Biochemist: One leucine on this target, a MarR family transcriptional regulator from Vibrio, has three aromatic side chains of a nanobody gathered around it.

Target: MAPRNYYTLPEIVFCTYIARFGRSQFDENDISEFSGRSLSSIKMKVQNIASMIDEAGYQASNQVSLLTGRTTGEKGRKTNWDDVCPLLNLGQSELLNKCSELGIKAR

Starting nanobody: QLQLVESGGGLVQPGGSLRLSCEASGFKPKVIDEYWYRQAPGKQRELVAFINKSGKTEYADSVKGRFTISRDNAKNTVYLQMNSLRPEDTAIYYCAKFVLRRVSFAAYWGKGTPVTVSS

Predicted starting complex, target first:
């Protein structure tokens, strides 16, 4: 397992914010600058999380395309779901506060 | 009281070296993922290096081959050896730990140690 495939807790939280609430506070470029991971990888993770949210019956942002097609995971069928699921109970301002606590700056 | 304290920053000429330290206090003696970030004025904080709980390391492309992260578990200290420093490395350097607890998470950041690379 390569370290570059490992998404850190900050990355998952930031991607979940965009997947739930869109890009008004920060976007995938901000996450890419923060984490050093490629922009295309970040965008795909956001779409993946938005799909997991939608499949679970939660409201994903209409600004984010859902990842379509077949799901394959290194950790089973729902990559990172254990980290995402608790975040779905937070409201928008509450999750944004967590993003700020984890160090990303809003625009 | 959980605390991270960075040290070792300063003014250095291009091509020089610095060794940063991040001492943790109040944490359980458990090995977790540990991080160095940096932030230049007006820029987003950016990841520089991390070392995971099994000891594997990753680096930002801009510092690969020049910086080395290491950990001394007995001292609860993480180091960043910075060689061949460039003006672009000028920033405040922060160490960090992120802990998921129950349905919440906590971020622990040091106060930062400034590094200036200038002739």
């Amino acid at each position: 397992m390569a370290p570059r495939n490992y998404y850190t807790l900050p990355e998952i939280v930031f991607c979940t914010y965009i997947a739930r609430f869109g890009r008004s506070q920060f976007d995938e470029n901000d996450i890419s600058e923060f984490s050093g991971r490629s922009l295309s990888s970040i965008k795909m993770k956001v779409q993946n999380i938005a799909s997991m949210i939608d499949e679970a019956g939660y409201q994903a942002s209409n600004q984010v395309s859902l990842l379509t097609g077949r799901t394959t995971g290194e950790k089973g069928r729902k990559t990172n779901w254990d980290d995402v699921c608790p975040l779905l109970n937070l409201g928008q301002s509450e999750l944004l506060n967590k993003c700020s606590e984890l160090g990303i700056k809003a625009r | 009281q959980l605390q991270l304290v960075e040290s070792g920053g300063g003014l250095v000429q291009p091509g020089g070296s610095l060794r940063l330290s991040c001492e943790a206090s109040g944490f359980k003696p458990k090995v977790i993922d540990e991080y160095w970030y940096r932030q230049a004025p007006g820029k987003q904080r950016e990841l520089v290096a991390f070392i995971n709980k099994s000891g594997k390391t990753e680096y930002a492309d801009s510092v690969k081959g020049r910086f080395t992260i290491s950990r001394d578990n007995a001292k609860n200290t993480v180091y960043l050896q910075m060689n061949s420093l460039r003006p672009e490395d000028t920033a405040i350097y922060y160490c960090a730990k992120f802990v998921l607890r129950r349905v919440s998470f906590a971020a622990y950041w040091g106060k930062g140690t400034p590094v200036t690379v200038s002739s």

Structural biologist: That is target L102, which meets binder F98 and F105 from CDR3 and W109 from the framework, numbering sequentially along each chain. Every structure and outcome here is computed, not measured.

Biochemist: The first candidate changes binder F to Y at position 98, where the ring rests on target P10 and L102. Does it retain less affinity than the parent sequence, our best so far?

Structural biologist: Yes, far less is predicted. No reliable binding geometry emerges; perhaps the hydroxyl suits that nonpolar patch poorly.

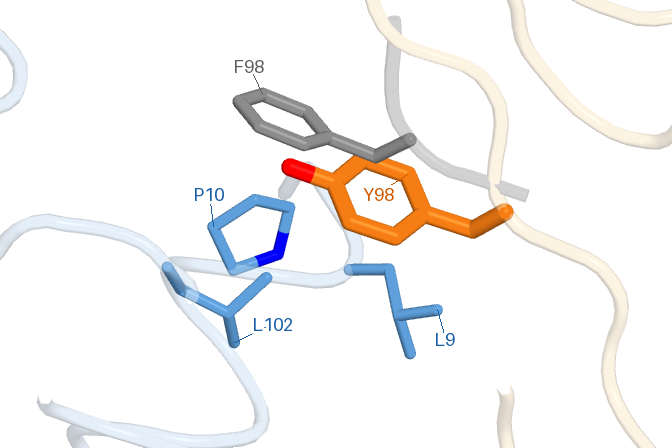
F to Y at position 98 is shown with target L9, P10 and L102, the old side chain gray, the new orange and the target's residues blue. These views use one predicted model apiece and draw its polar contacts as dashes; the description keeps to bonds found in a majority of the models.

Biochemist: What would you expect from Y to H at position 35 with V to I at position 103? The CDR1 tyrosine contacts target T8, and the CDR3 valine grazes target P86.

Structural biologist: Weaker predicted binding. The nanobody's placement is uncertain, and neither substitution can be blamed alone.

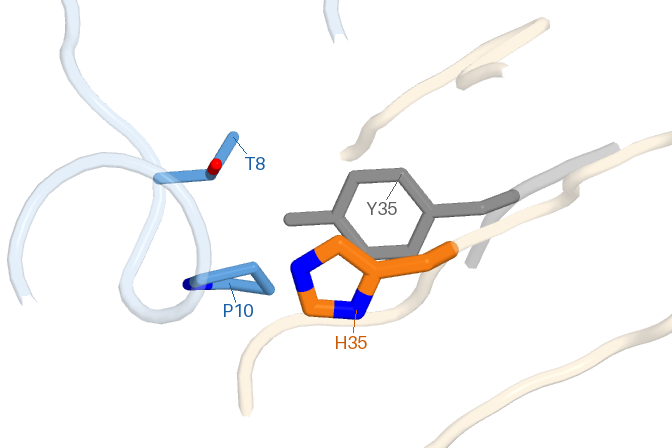
Y to H at position 35 appears beside target T8 and P10.

Biochemist: Rate G to D at position 55, a CDR2 site without lasting target contact: helps, hurts, or neutral?

Structural biologist: It helps in the prediction, so D55 joins the parent sequence. The aspartate makes no lasting contact either, leaving the gain unexplained.

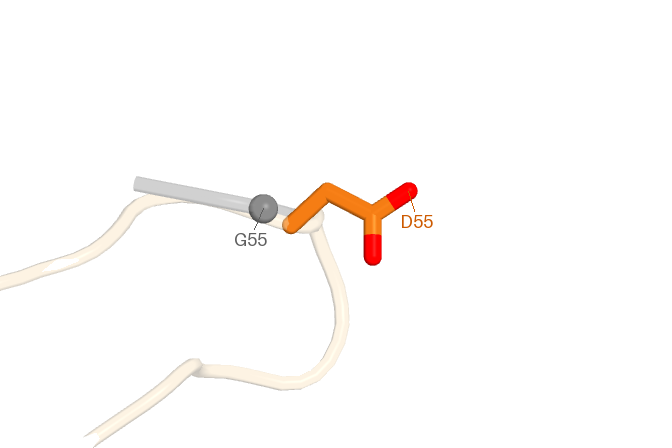
G to D at position 55 has no target residue near enough to draw.

Biochemist: Is binding gained or reduced with F to M at position 98 plus L to F at position 100? Binder F98 covers target P10 and L102; L100, also in CDR3, brushes target L9.

Structural biologist: Predicted binding is greatly reduced, with no dependable arrangement. Losing the flat ring at 98 may matter, but the substitutions aren't separated.

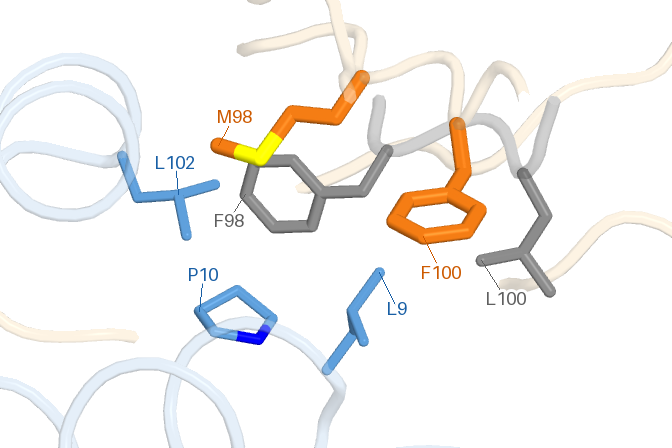
F to M at position 98 and L to F at position 100 appear with target L9, P10 and L102.

Biochemist: Binder S104 skims target K98, while F105 nestles against target L9, V13, K98 and L102. For tighter binding, is S to A at position 104 with F to W at position 105 worth synthesizing?

Structural biologist: No, it is expected to bind far worse. The complex is poorly defined; tryptophan may be too bulky, though the alanine could contribute.

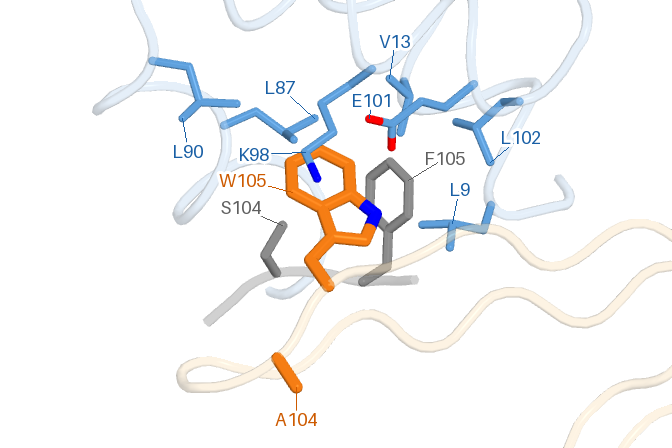
S to A at position 104 and F to W at position 105 appear with target L9, V13, K98 and L102.

Biochemist: Binder E58, in CDR2, forms a salt bridge with target R4. Does E to Q at position 58 leave less affinity?

Structural biologist: No, about the same is predicted. Glutamine contacts target N5 and hydrogen-bonds to the backbone of target Y6. Binder Y35 and Y37 gain hydrogen bonds while L47 loses one, so the changes may balance. E58 stays.

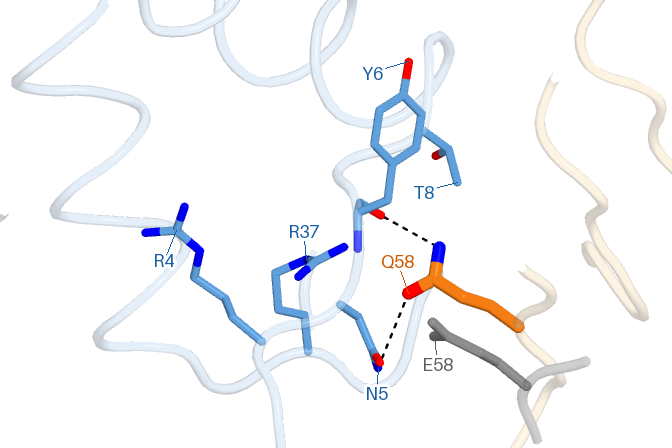
E to Q at position 58 is shown with target R4, N5 and Y6.

Biochemist: What should F to D at position 50 do? This CDR2 ring lightly touches target R4 and Y6.

Structural biologist: Weaken binding, by the prediction, despite a new salt bridge to target R4. Stripping water from the carboxylate may cost more than the pairing returns.

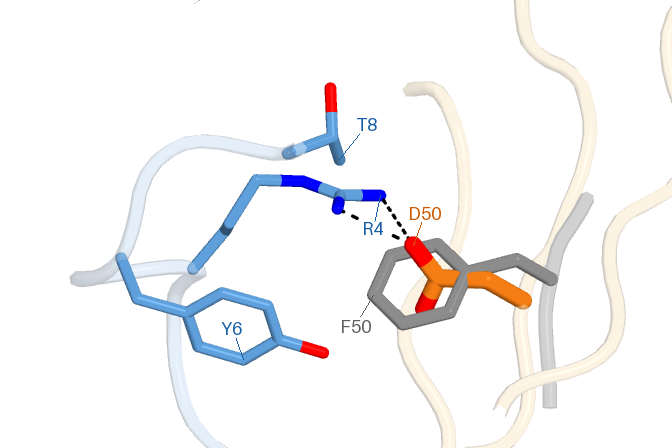
F to D at position 50 appears near target R4, Y6 and T8.

Biochemist: How do you rate L to R at position 100, where leucine only brushes target L9?

Structural biologist: It helps predicted binding, and R100 is carried forward. Arginine forms a salt bridge with target D83, plausibly suiting that acidic neighbor better than leucine does.

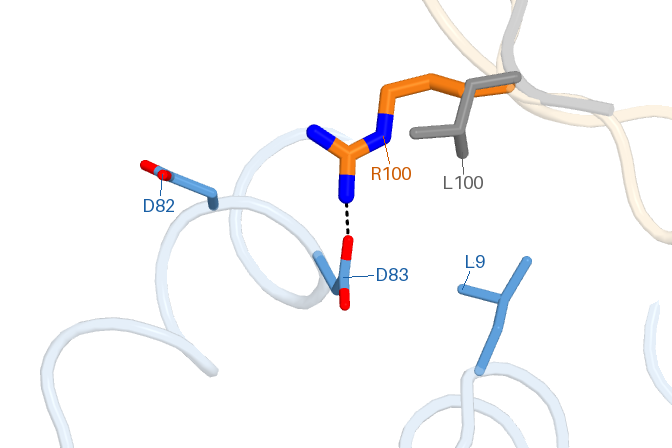
L to R at position 100 is shown with target L9, D82 and D83.

Biochemist: Is binding gained or reduced by R to P at position 100, replacing the partner of target D83?

Structural biologist: Neither; computed binding is about unchanged, and R100 stays. Proline hardly reaches D83, but binder Q44 and F98 gain packing that may compensate. The salt bridge appears replaceable.

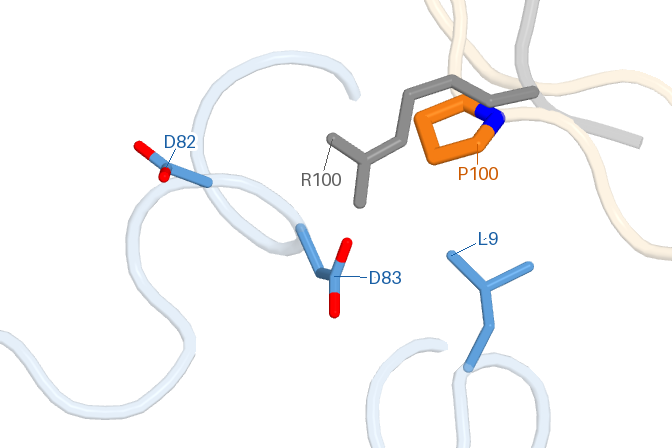
R to P at position 100 appears with target L9, D82 and D83.

Biochemist: Is V to W at position 103 worth making for tighter binding? The valine grazes target P86.

Structural biologist: Probably not; modelled binding looks unchanged, so V103 remains. Tryptophan also just grazes P86, suggesting its extra bulk goes unused.

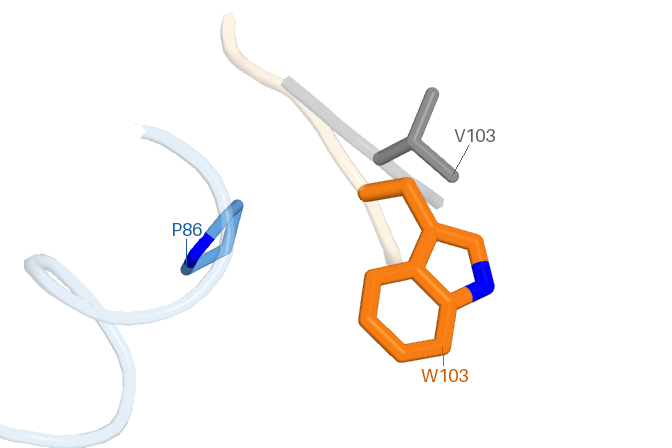
V to W at position 103 is shown beside target P86.

Biochemist: This candidate combines I to D at position 32 with F to L at position 50. Binder I32, in CDR1, has no persistent contact, and F50 now leans on target R4. Does it retain less affinity?

Structural biologist: No, it is predicted to hold more, and both enter the parent sequence. D32 has no stable target partner, and L50 only skims target R4 and T8. The contacts don't explain the gain or assign it to either substitution.

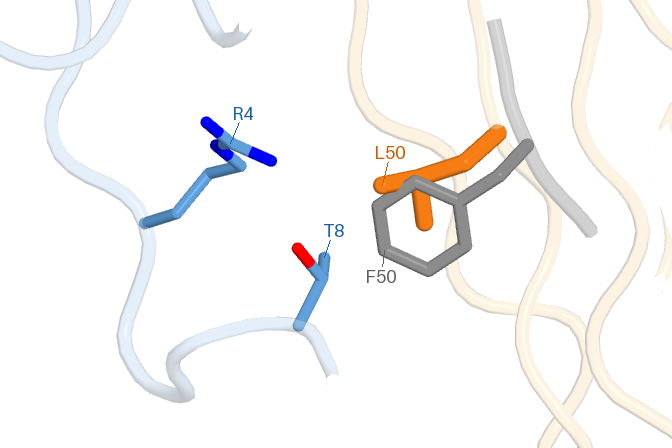
F to L at position 50 appears with target R4 and T8.

Biochemist: What do you expect from F to L at position 98, replacing the ring on target P10 and L102?

Structural biologist: Much weaker computed binding. Leucine contacts target L9 and P10 but loses L102, suggesting that hydrophobicity without the ring's shape and reach is insufficient.

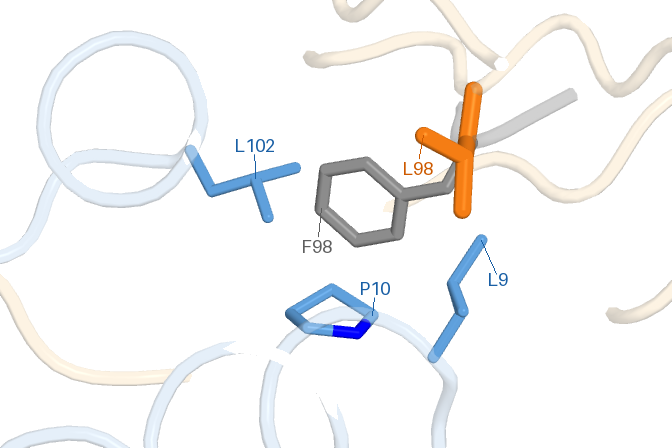
F to L at position 98 is shown with target L9, P10 and L102.

Biochemist: Rate that same substitution together with S to G at position 104, where serine now hydrogen-bonds to target K98.

Structural biologist: It hurts predicted binding, though less than L98 alone. The nanobody shifts, G104 makes a backbone hydrogen bond with target P86, and L98 reaches target L102. Glycine's flexibility may allow partial compensation.

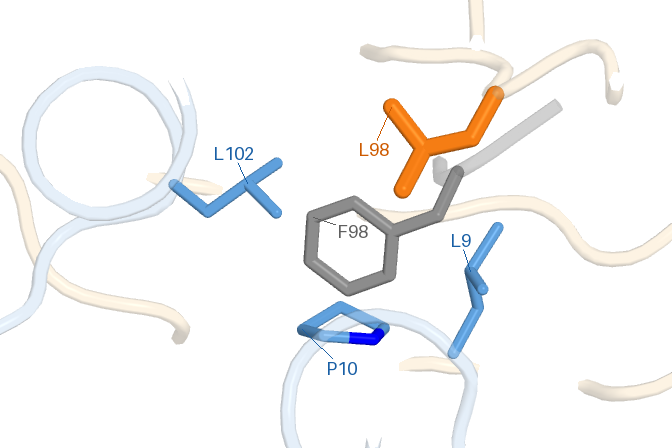
F to L at position 98 appears in this paired candidate with target L9, P10 and L102.

Biochemist: Is binding gained or reduced with F to D at position 105, amid target L9, V13, K98 and L102?

Structural biologist: Sharply reduced in the prediction. Aspartate keeps no consistent contact, probably because a short, charged group cannot cover that largely nonpolar surface.

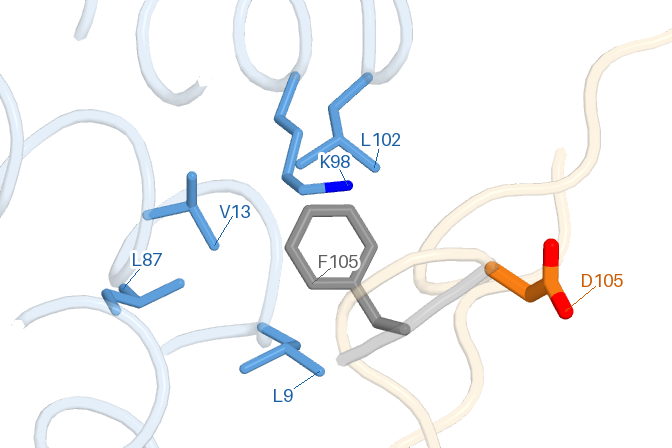
F to D at position 105 is shown with target L9, V13, K98 and L102.

Biochemist: Is F to L at position 105 with A to Y at position 107 worth synthesizing? The ring occupies that same patch, and the CDR3 alanine touches target L102.

Structural biologist: No, expected binding is far worse, with no convincing placement. Leucine might underfill the patch, or tyrosine might crowd it.

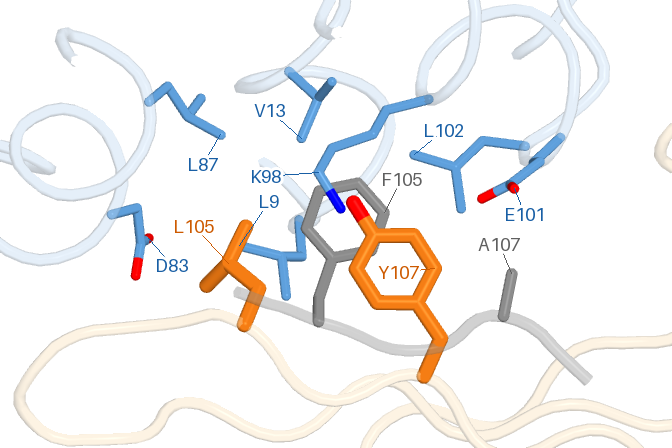
F to L at position 105 and A to Y at position 107 appear with target L9, V13, E101 and L102.

Biochemist: Does F to Y at both positions 98 and 105, the rings sharing target L102, leave less affinity?

Structural biologist: Yes, far less is predicted. Y98 keeps the old contacts, while Y105 leaves L102 and hydrogen-bonds to the backbone of target D83. Burying hydroxyls may be costly. Y98 alone fares badly too, so Y105's share is unclear.

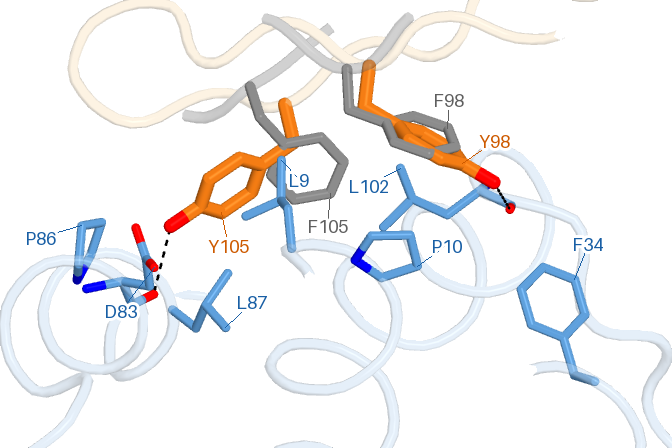
F to Y at positions 98 and 105 is shown with target L9, P10, D83 and L102.

Biochemist: What would R to L at position 100 do? The arginine lies against target L9 and pairs with target D83.

Structural biologist: Greatly weaken predicted binding. Leucine scarcely reaches either residue. Since proline is tolerated, the likely problem is losing those contacts without gaining packing elsewhere.

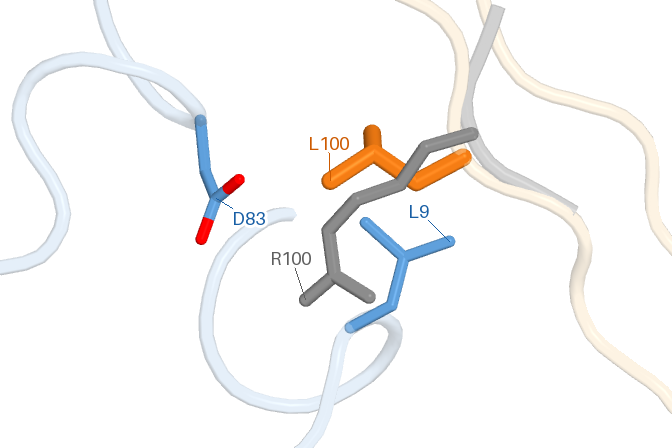
R to L at position 100 appears beside target L9 and D83.

Biochemist: Which candidate is best overall?

Structural biologist: The one carrying D32, L50, D55 and R100, with a confidently modelled interface and far better predicted binding than the start.

Final nanobody: QLQLVESGGGLVQPGGSLRLSCEASGFKPKVDDEYWYRQAPGKQRELVALINKSDKTEYADSVKGRFTISRDNAKNTVYLQMNSLRPEDTAIYYCAKFVRRRVSFAAYWGKGTPVTVSS

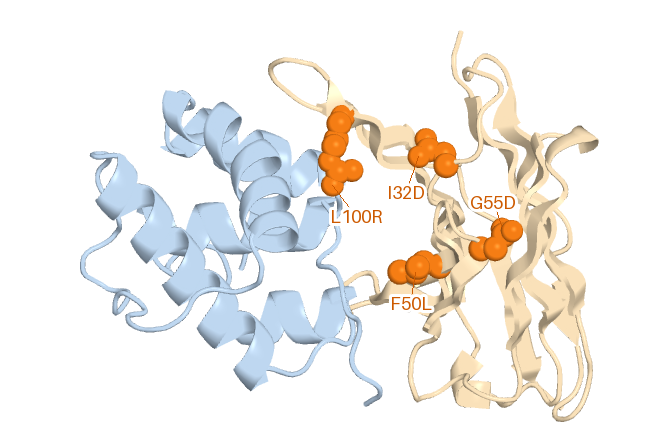
The whole final complex shows the target in pale blue and the binder in pale orange, with side chains that differ from the start as orange spheres.

Biochemist: What does this target want from a binder?

Structural biologist: The predictions favor phenylalanines at binder 98 and 105, covering the nonpolar surface of target L9, P10, V13 and L102. Every candidate replacing either fares worse, although several carry other substitutions. Beside target D83 they favor arginine at 100, with proline comparable. Position 58 accepts glutamate or glutamine, and extra bulk at 103 adds nothing. Binder D55 and the pair D32 and L50 are favored for unclear reasons.

The binder's framework Y37, R45 and L47 meet target F34, and W109 meets target L102, but no candidate tests them. The predictions argue against leucine or tyrosine at 98, aspartate at 105 or 50, and leucine at 100.